User: The target is a STAS/SEC14 domain-containing protein from Oceanicoccus, possibly a single domain of it: MNMPCVPKWLGKIIHWNFKGEITTEQLIDTFAELYGDARFDDTRGQVRNYREIKGAFTVEDVRKIAAYDRAAAKTNPYMKVAVVTTGHETHSAFAALYDAELYDTNWEISLFTCEEEALAWVG

The starting binder is a nanobody, numbered sequentially along its chain: EVQLVESGGGLVQPGGSLRLSCAASGGSISSYSRGWFRQAPGKEREFVAAINMRYGVTAYADSVKGRFTISADNSKNTAYLQMNSLKPEDTAVYYCAKKGESGTKDWGQGTLVTVSS

In silico complex, binder last:
Amino acid sequence: MNMPCVPKWLGKIIHWNFKGEITTEQLIDTFAELYGDARFDDTRGQVRNYREIKGAFTVEDVRKIAAYDRAAAKTNPYMKVAVVTTGHETHSAFAALYDAELYDTNWEISLFTCEEEALAWVG
Amino acid sequence: EVQLVESGGGLVQPGGSLRLSCAASGGSISSYSRGWFRQAPGKEREFVAAINMRYGVTAYADSVKGRFTISADNSKNTAYLQMNSLKPEDTAVYYCAKKGESGTKDWGQGTLVTVSS
Repeated sequence: MNMPCVPKWLGKIIHWNFKGEITTEQLIDTFAELYGDARFDDTRGQVRNYREIKGAFTVEDVRKIAAYDRAAAKTNPYMKVAVVTTGHETHSAFAALYDAELYDTNWEISLFTCEEEALAWVG
Repeated sequence: EVQLVESGGGLVQPGGSLRLSCAASGGSISSYSRGWFRQAPGKEREFVAAINMRYGVTAYADSVKGRFTISADNSKNTAYLQMNSLKPEDTAVYYCAKKGESGTKDWGQGTLVTVSS
């Protein structure tokens, strides 16, 4: 009965530190709750730290996540999303797919291996 | 800084084909993404296709799926948009874009595609 990751608000930045086995459905539910939160309209940056997750996403999983974020980008058009990974090529390929799926939005996507650099970049 | 140069536009009949090129020039190319957008007269710029040149992953607007193919030749730092089965509604100025490390887009000057009888 492990709870999904709980975000931490740092001013106008939301920080997720995902750990362990997290399903795509759990991630989508986490993001959907954010998009319904009154504070989302004032959010300008997200740090999504995946360094400690277990398992792997499929291409379909990444496309589903991107679709939810594309919808969110219609209501909050300017967002910096820092994706923090271990740097493994599979993680980099999925971040590239996520970025390509959001190419028609004004959301800025960037990949980091260091959480401190990601936090500095978002702002 | 990196500059993007589009080429390959022109006049073509409906059902015809064109291939657009987006060559990068100047500086070191560290960006892995390229995209095509288009803007018809009186309309907003709209997304057409994107590719990550390192990993080869692609995305397409629904209006062009199955007709357009985006590809890349990394040895030439060039992205291509193969446009088949062209329709009059494909008439637009086509813009190449890349994302930098900050995620912002840099735009080319555009190349005109006219699809007309």

Where do they meet?

Expert: The site spans the target's helical residues from S92 to L102 and the loop that follows. The binder's CDR2 lies against the helical part, while CDR1, CDR3 and framework residues F37 and F47 gather around target Y103. Every structure and outcome here is computed, with no experiment behind it. Mutations are all in the binder, and each mutant is compared with the parent, the best design so far.

User: What does E101G in CDR3 do?

Expert: It is predicted to bind more weakly. The glutamate only grazes target W121, and glycine makes no lasting contact. So small a loss explains little, though glycine may loosen the loop.

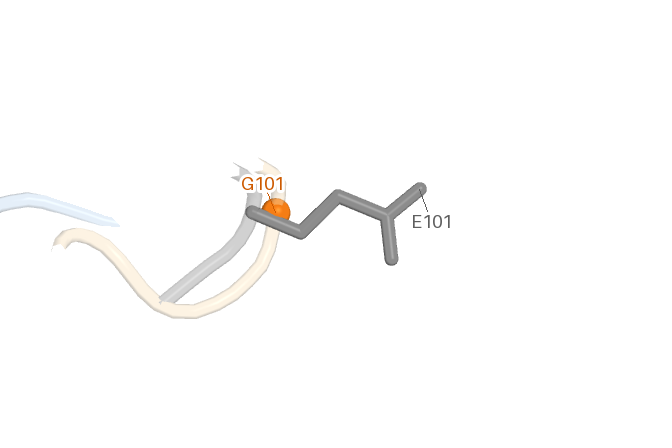
E101G, with the old side chain gray and the new orange; target residues, blue in these close-ups, are too distant to appear. Only one of the repeated predictions is pictured each time, with dashes for its possible hydrogen bonds; the text goes by what most predictions agree on, which may be fewer bonds.

User: And E101P with its neighbor S102G?

Expert: Predicted affinity is higher, and this becomes the parent. Proline brushes target E108. Serine at 102 only skims that residue, whereas glycine hydrogen-bonds to it through the backbone. Binder G35 loses its bond to target Y103. Rigid proline beside adaptable glycine may favor a useful turn, but neither can be credited alone.

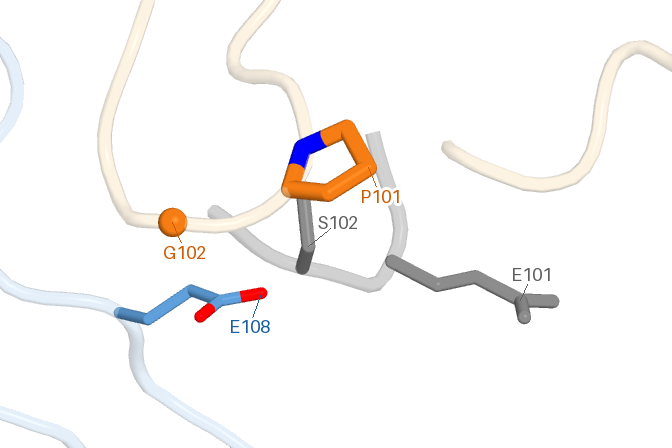
E101P and S102G near target E108, with the old binder laid onto the new pose.

User: What about R34M in CDR1?

Expert: Predicted binding is essentially unchanged, so the parent stays. Both side chains make only glancing contact with target Y103. Binder S33 gains a hydrogen bond to target D99, and the binder's backbone gains bonds to target Y103 and I109, while binder K99 loses its backbone bond to Y103. These shifts bring no net benefit.

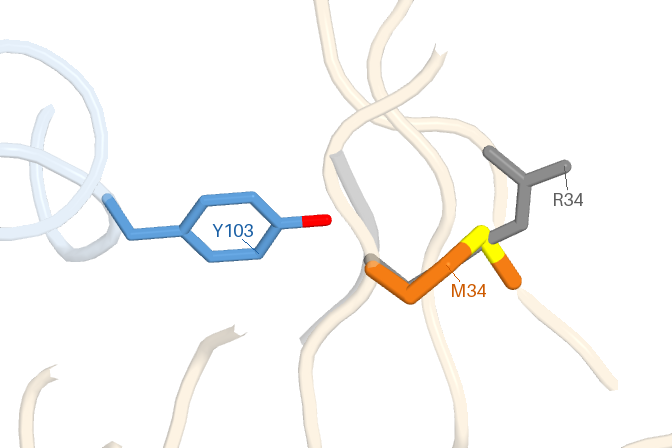
R34M beside target Y103.

User: What happens with G102M in CDR3?

Expert: The mutant is predicted to bind more weakly. Methionine keeps the backbone bond to target E108, and binder G35 regains its bond to target Y103. The contacts don't explain the drop; perhaps the turn prefers glycine's freedom.

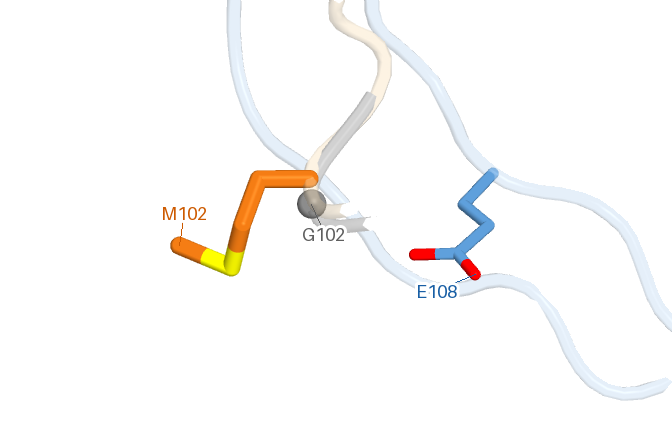
G102M beside target E108.

User: How about N52Y in CDR2 together with K99L in CDR3?

Expert: Predicted affinity is far lower, and no reliable binding pose emerges. In the parent, N52 rests on target A96, while K99 forms a salt bridge with target D99 and lies against target Y103. Tyrosine could crowd the helix, and leucine cannot pair with a charge, so either might be responsible.

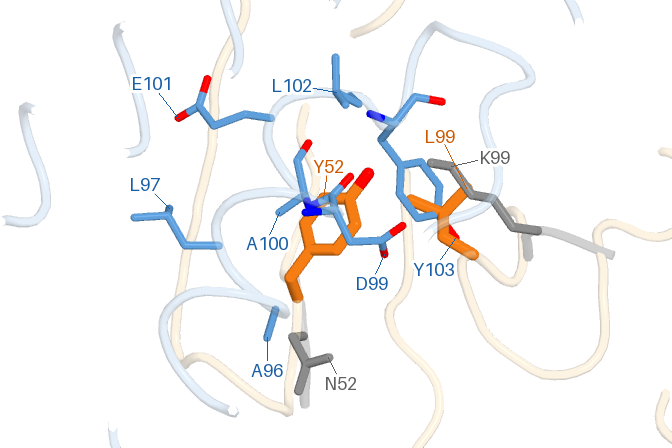
N52Y and K99L laid onto the parent's pose, near target A96, D99 and Y103.

User: What does G100D in CDR3 give?

Expert: It gives lower predicted affinity. Neither residue holds a contact with the target, and binder G35 again recovers its bond to target Y103. Aspartate may restrict the loop, or its charge may suit this acidic site poorly.

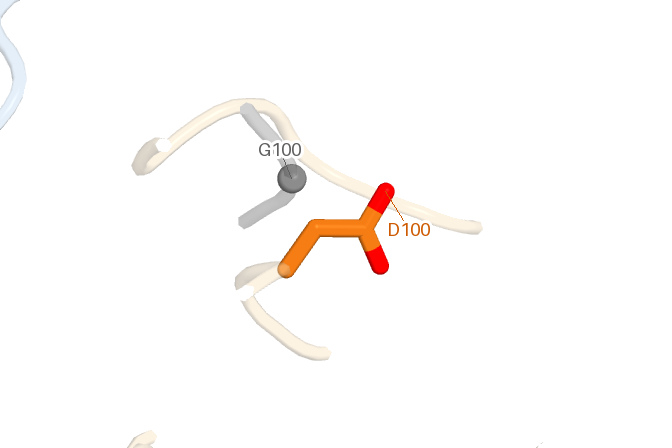
G100D, with no target residue close enough to draw.

User: And A50S in CDR2?

Expert: This one is predicted to bind much more weakly. Alanine sits against target Y103; serine does too, and adds a hydrogen bond to the backbone of target A100. The spot probably favors a nonpolar group, with the new bond failing to repay the cost of stripping water from a hydroxyl.

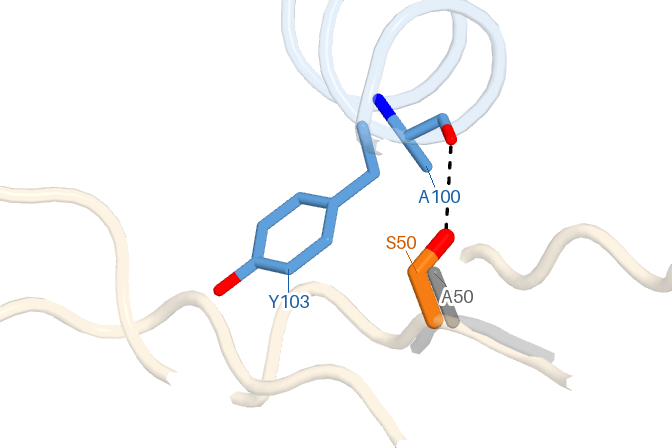
A50S with target A100 and Y103.

User: What about N52Q in CDR2?

Expert: Predicted affinity falls sharply. Glutamine still meets target A96, but binder K99 trades its salt bridge with target D99 for a bond to the backbone of target T105. Binder K105 also stops leaning on target Y103. The longer side chain may disturb how the whole nanobody sits.

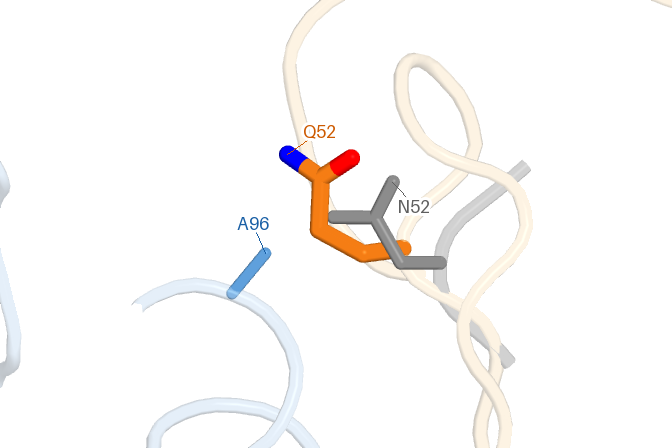
N52Q against target A96.

User: How does K105H in CDR3 fare?

Expert: It is predicted to bind more tightly and is carried forward. Lysine lies against target Y103 and bonds to the backbone of Y103 and T105; histidine keeps only the bond to Y103. Binder G103 now makes a backbone bond to target N106, and binder K99 swaps its salt bridge for a bond to the target's T105 backbone. The shorter side chain may let CDR3 settle along the target loop, and the salt bridge appears dispensable here.

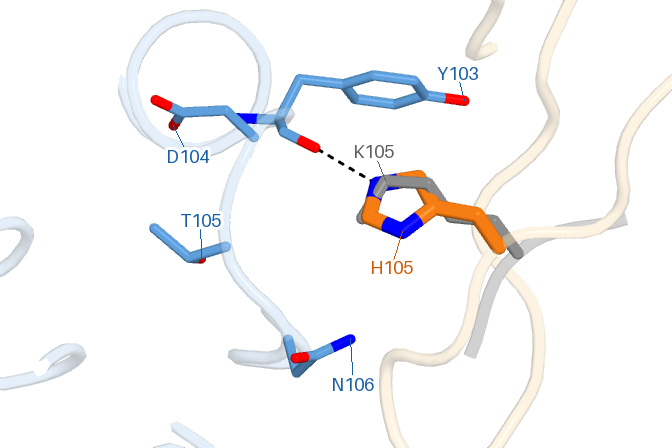
K105H beside target Y103, D104, T105 and N106.

User: What about S28T and S33T, both in CDR1?

Expert: Together they lower predicted affinity. Position 28 has no stable target contact either way. Threonine at 33 stays against target Y103 and bonds to target D99, but serine's backbone bond to Y103 disappears, as does that of binder K99. Crowding at 33 is plausible, though the mutations aren't separated.

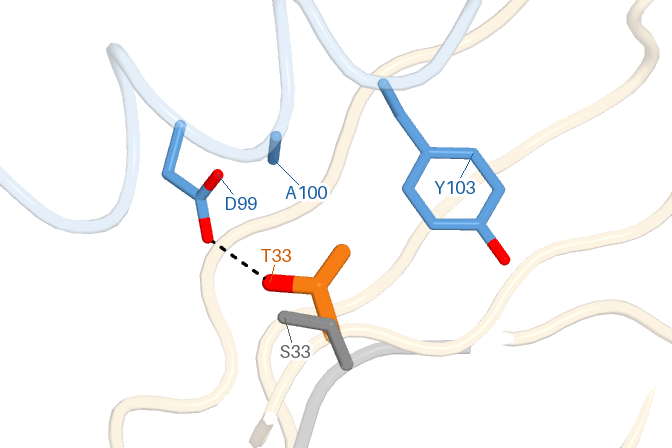
S33T with target D99, A100 and Y103.

User: And N52G with V57L in CDR2?

Expert: The pair is predicted to bind far more weakly. Glycine only grazes target A96 and A100, where asparagine rests firmly on A96. Position 57 keeps target L97 but shifts from A96 to A93, and binder Y55 also leaves A96. CDR2 seems to lose its grip on that alanine, through either mutation or both.

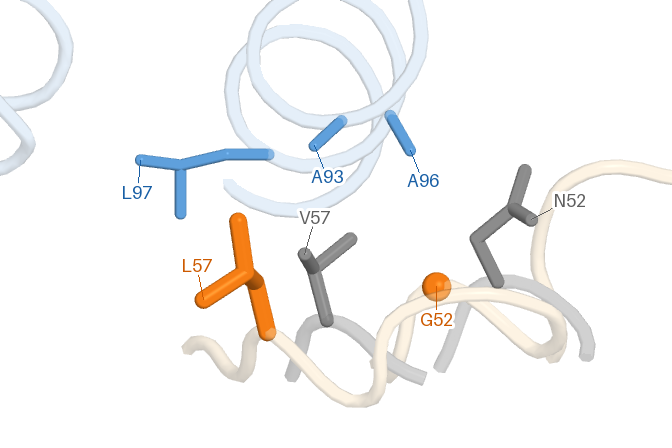
N52G and V57L facing target A93, A96 and L97.

User: What does R34M do in the current parent?

Expert: Here predicted affinity is much lower. Both residues again just skim target Y103, and binder H105 gains contact with it, which doesn't account for the drop. The same mutation is neutral before K105H, so its effect may depend on the background.

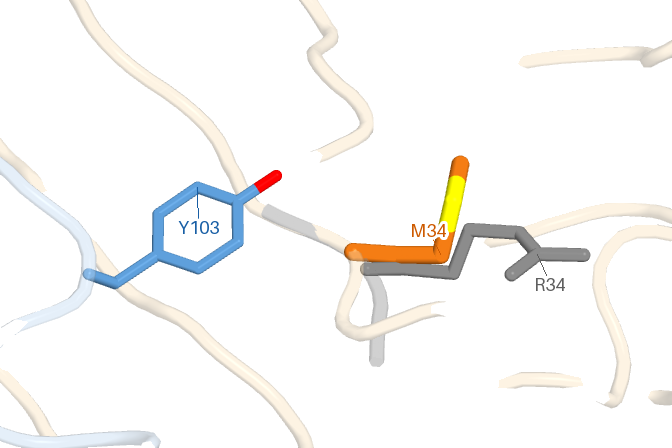
R34M near target Y103.

User: What about K98L in CDR3?

Expert: Predicted affinity stays about level, and the parent is kept. Lysine and leucine each touch target Y103 only lightly, so the interface seems to make little use of this charge.

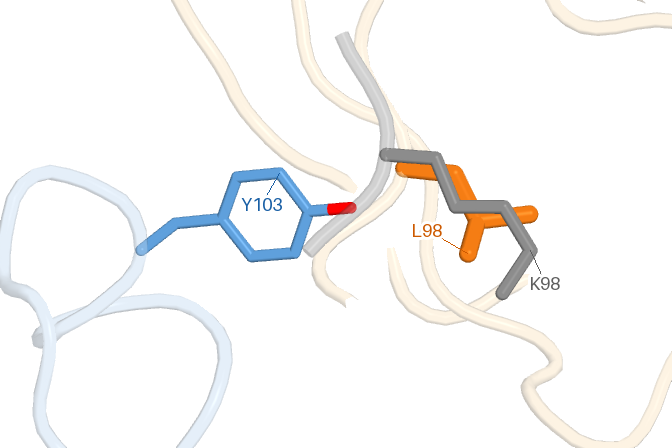
K98L near target Y103.

User: And G102Y in CDR3?

Expert: Weaker binding is predicted. The backbone bond to target E108 survives, and the ring finds no new partner. As with methionine, a bulky side chain may hinder the turn.

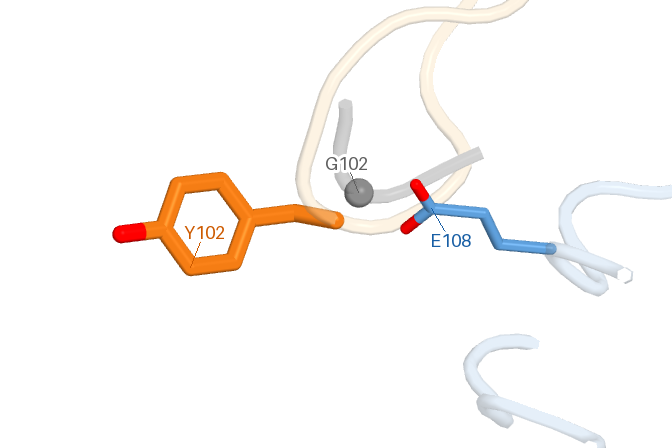
G102Y beside target E108.

User: What does S33G in CDR1 do?

Expert: It is predicted to bind more tightly and becomes the parent. Glycine keeps the backbone bond to target Y103 but gives up serine's packing against it, and binder A97 loses its own bond to that tyrosine. Contacts alone don't explain the gain; removing the side chain may give the ring more room.

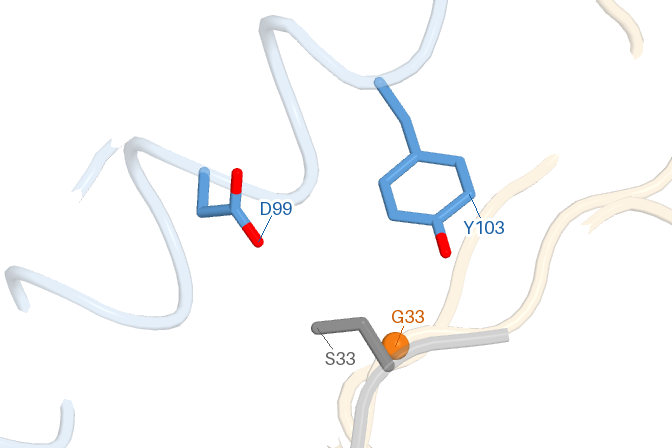
S33G with target D99 and Y103.

User: How about T58A in CDR2?

Expert: There is no real change in predicted affinity, so it isn't adopted. Threonine and alanine alike only brush target R63, L97 and E101, suggesting that this side chain contributes little.

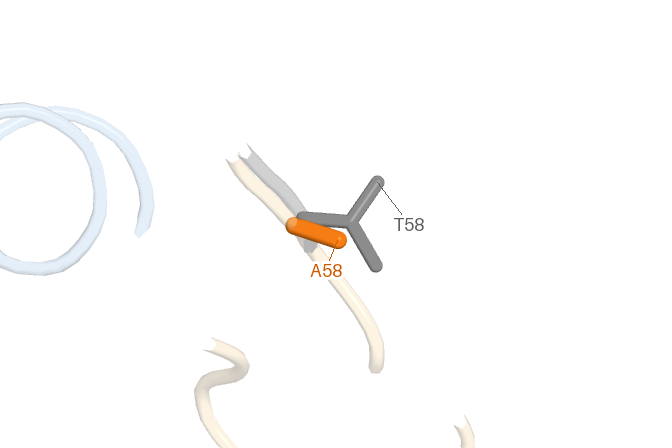
T58A, with no target residue near enough to show.

User: And Y32A in CDR1?

Expert: It is predicted to bind about as well as the parent, which stays. Neither residue keeps up a contact with the target, so the ring appears unneeded at the interface.

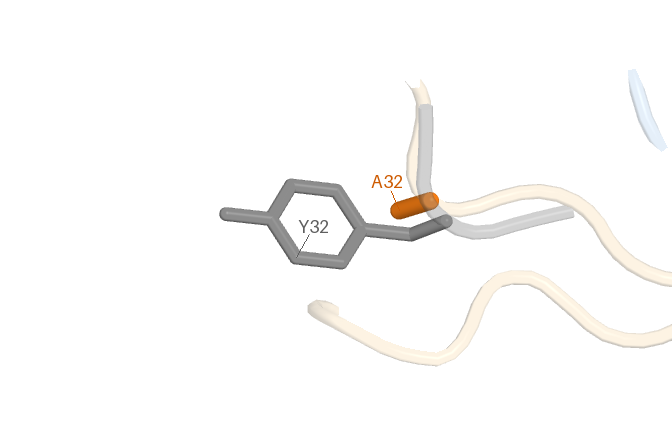
Y32A, with no target residue within drawing range.

User: What happens with H105K in CDR3?

Expert: Predicted affinity goes down. Lysine bonds to the target backbone at T105 as well as Y103, but binder G103 loses its bond to target N106. This mirrors K105H and supports the idea that histidine helps by letting the neighboring backbone engage.

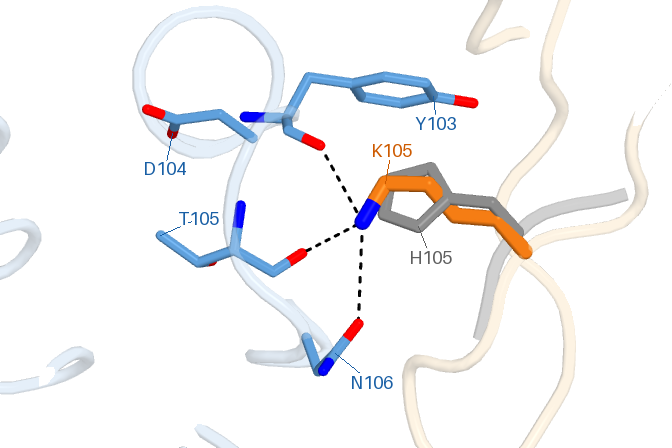
H105K beside target Y103, D104, T105 and N106.

User: What about G33Y in CDR1?

Expert: It is predicted to bind much more weakly, with no trustworthy pose. Glycine's backbone bonds to target Y103, and a large ring here probably competes for that tyrosine's space. This fits glycine outdoing serine, and the decline in the mutant carrying threonine.

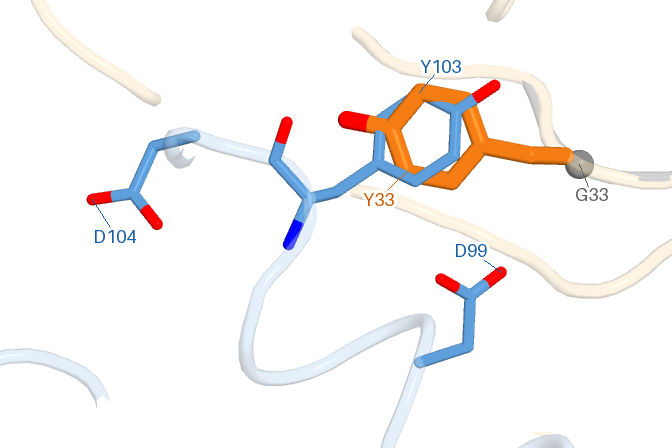
G33Y laid onto the parent's pose, near target D99, Y103 and D104.

User: Which design is best overall?

Expert: The one carrying S33G, E101P, S102G and K105H has far higher predicted affinity than the start, and its interface is modelled with confidence. Its sequence is: EVQLVESGGGLVQPGGSLRLSCAASGGSISSYGRGWFRQAPGKEREFVAAINMRYGVTAYADSVKGRFTISADNSKNTAYLQMNSLKPEDTAVYYCAKKGPGGTHDWGQGTLVTVSS

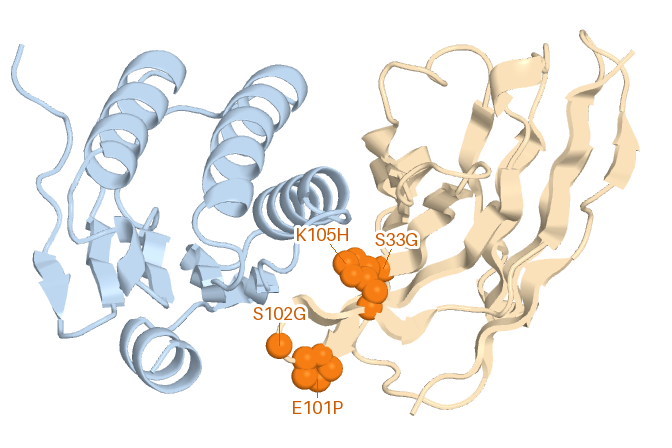
The final complex, with the target pale blue, the binder pale orange and side chains that differ from the start as orange spheres.

User: What does this target want from a binder?

Expert: The predictions favor a close-fitting pocket for target Y103. Binder F37, A50 and K99 line it, G33 and H105 add hydrogen bonds, and F37 and F47 cover target D104. Position 33 does best as glycine, and 50 as small, nonpolar alanine.

Along the target's helix, binder N52, Y55 and V57 converge on A96, while binder A59 meets A100 and E101. Every mutant that replaces N52 has far lower predicted affinity, though only glutamine is tried alone.

In CDR3, the predictions favor bonds involving backbone. Binder K99 reaches the target's main chain at L102, T105 and W107, while binder G102 and G103 bond to target E108 and N106. Proline at 101 paired with glycine at 102, and histidine at 105, suit this arrangement.

They argue against bulk at binder positions 33 and 102, a hydroxyl at 50, aspartate at 100, glycine at 101 and methionine at 34 alongside H105. Positions 32, 58 and 98 tolerate the substitutions tried. An added hydrogen bond does not by itself raise predicted affinity here, and fit appears to matter more.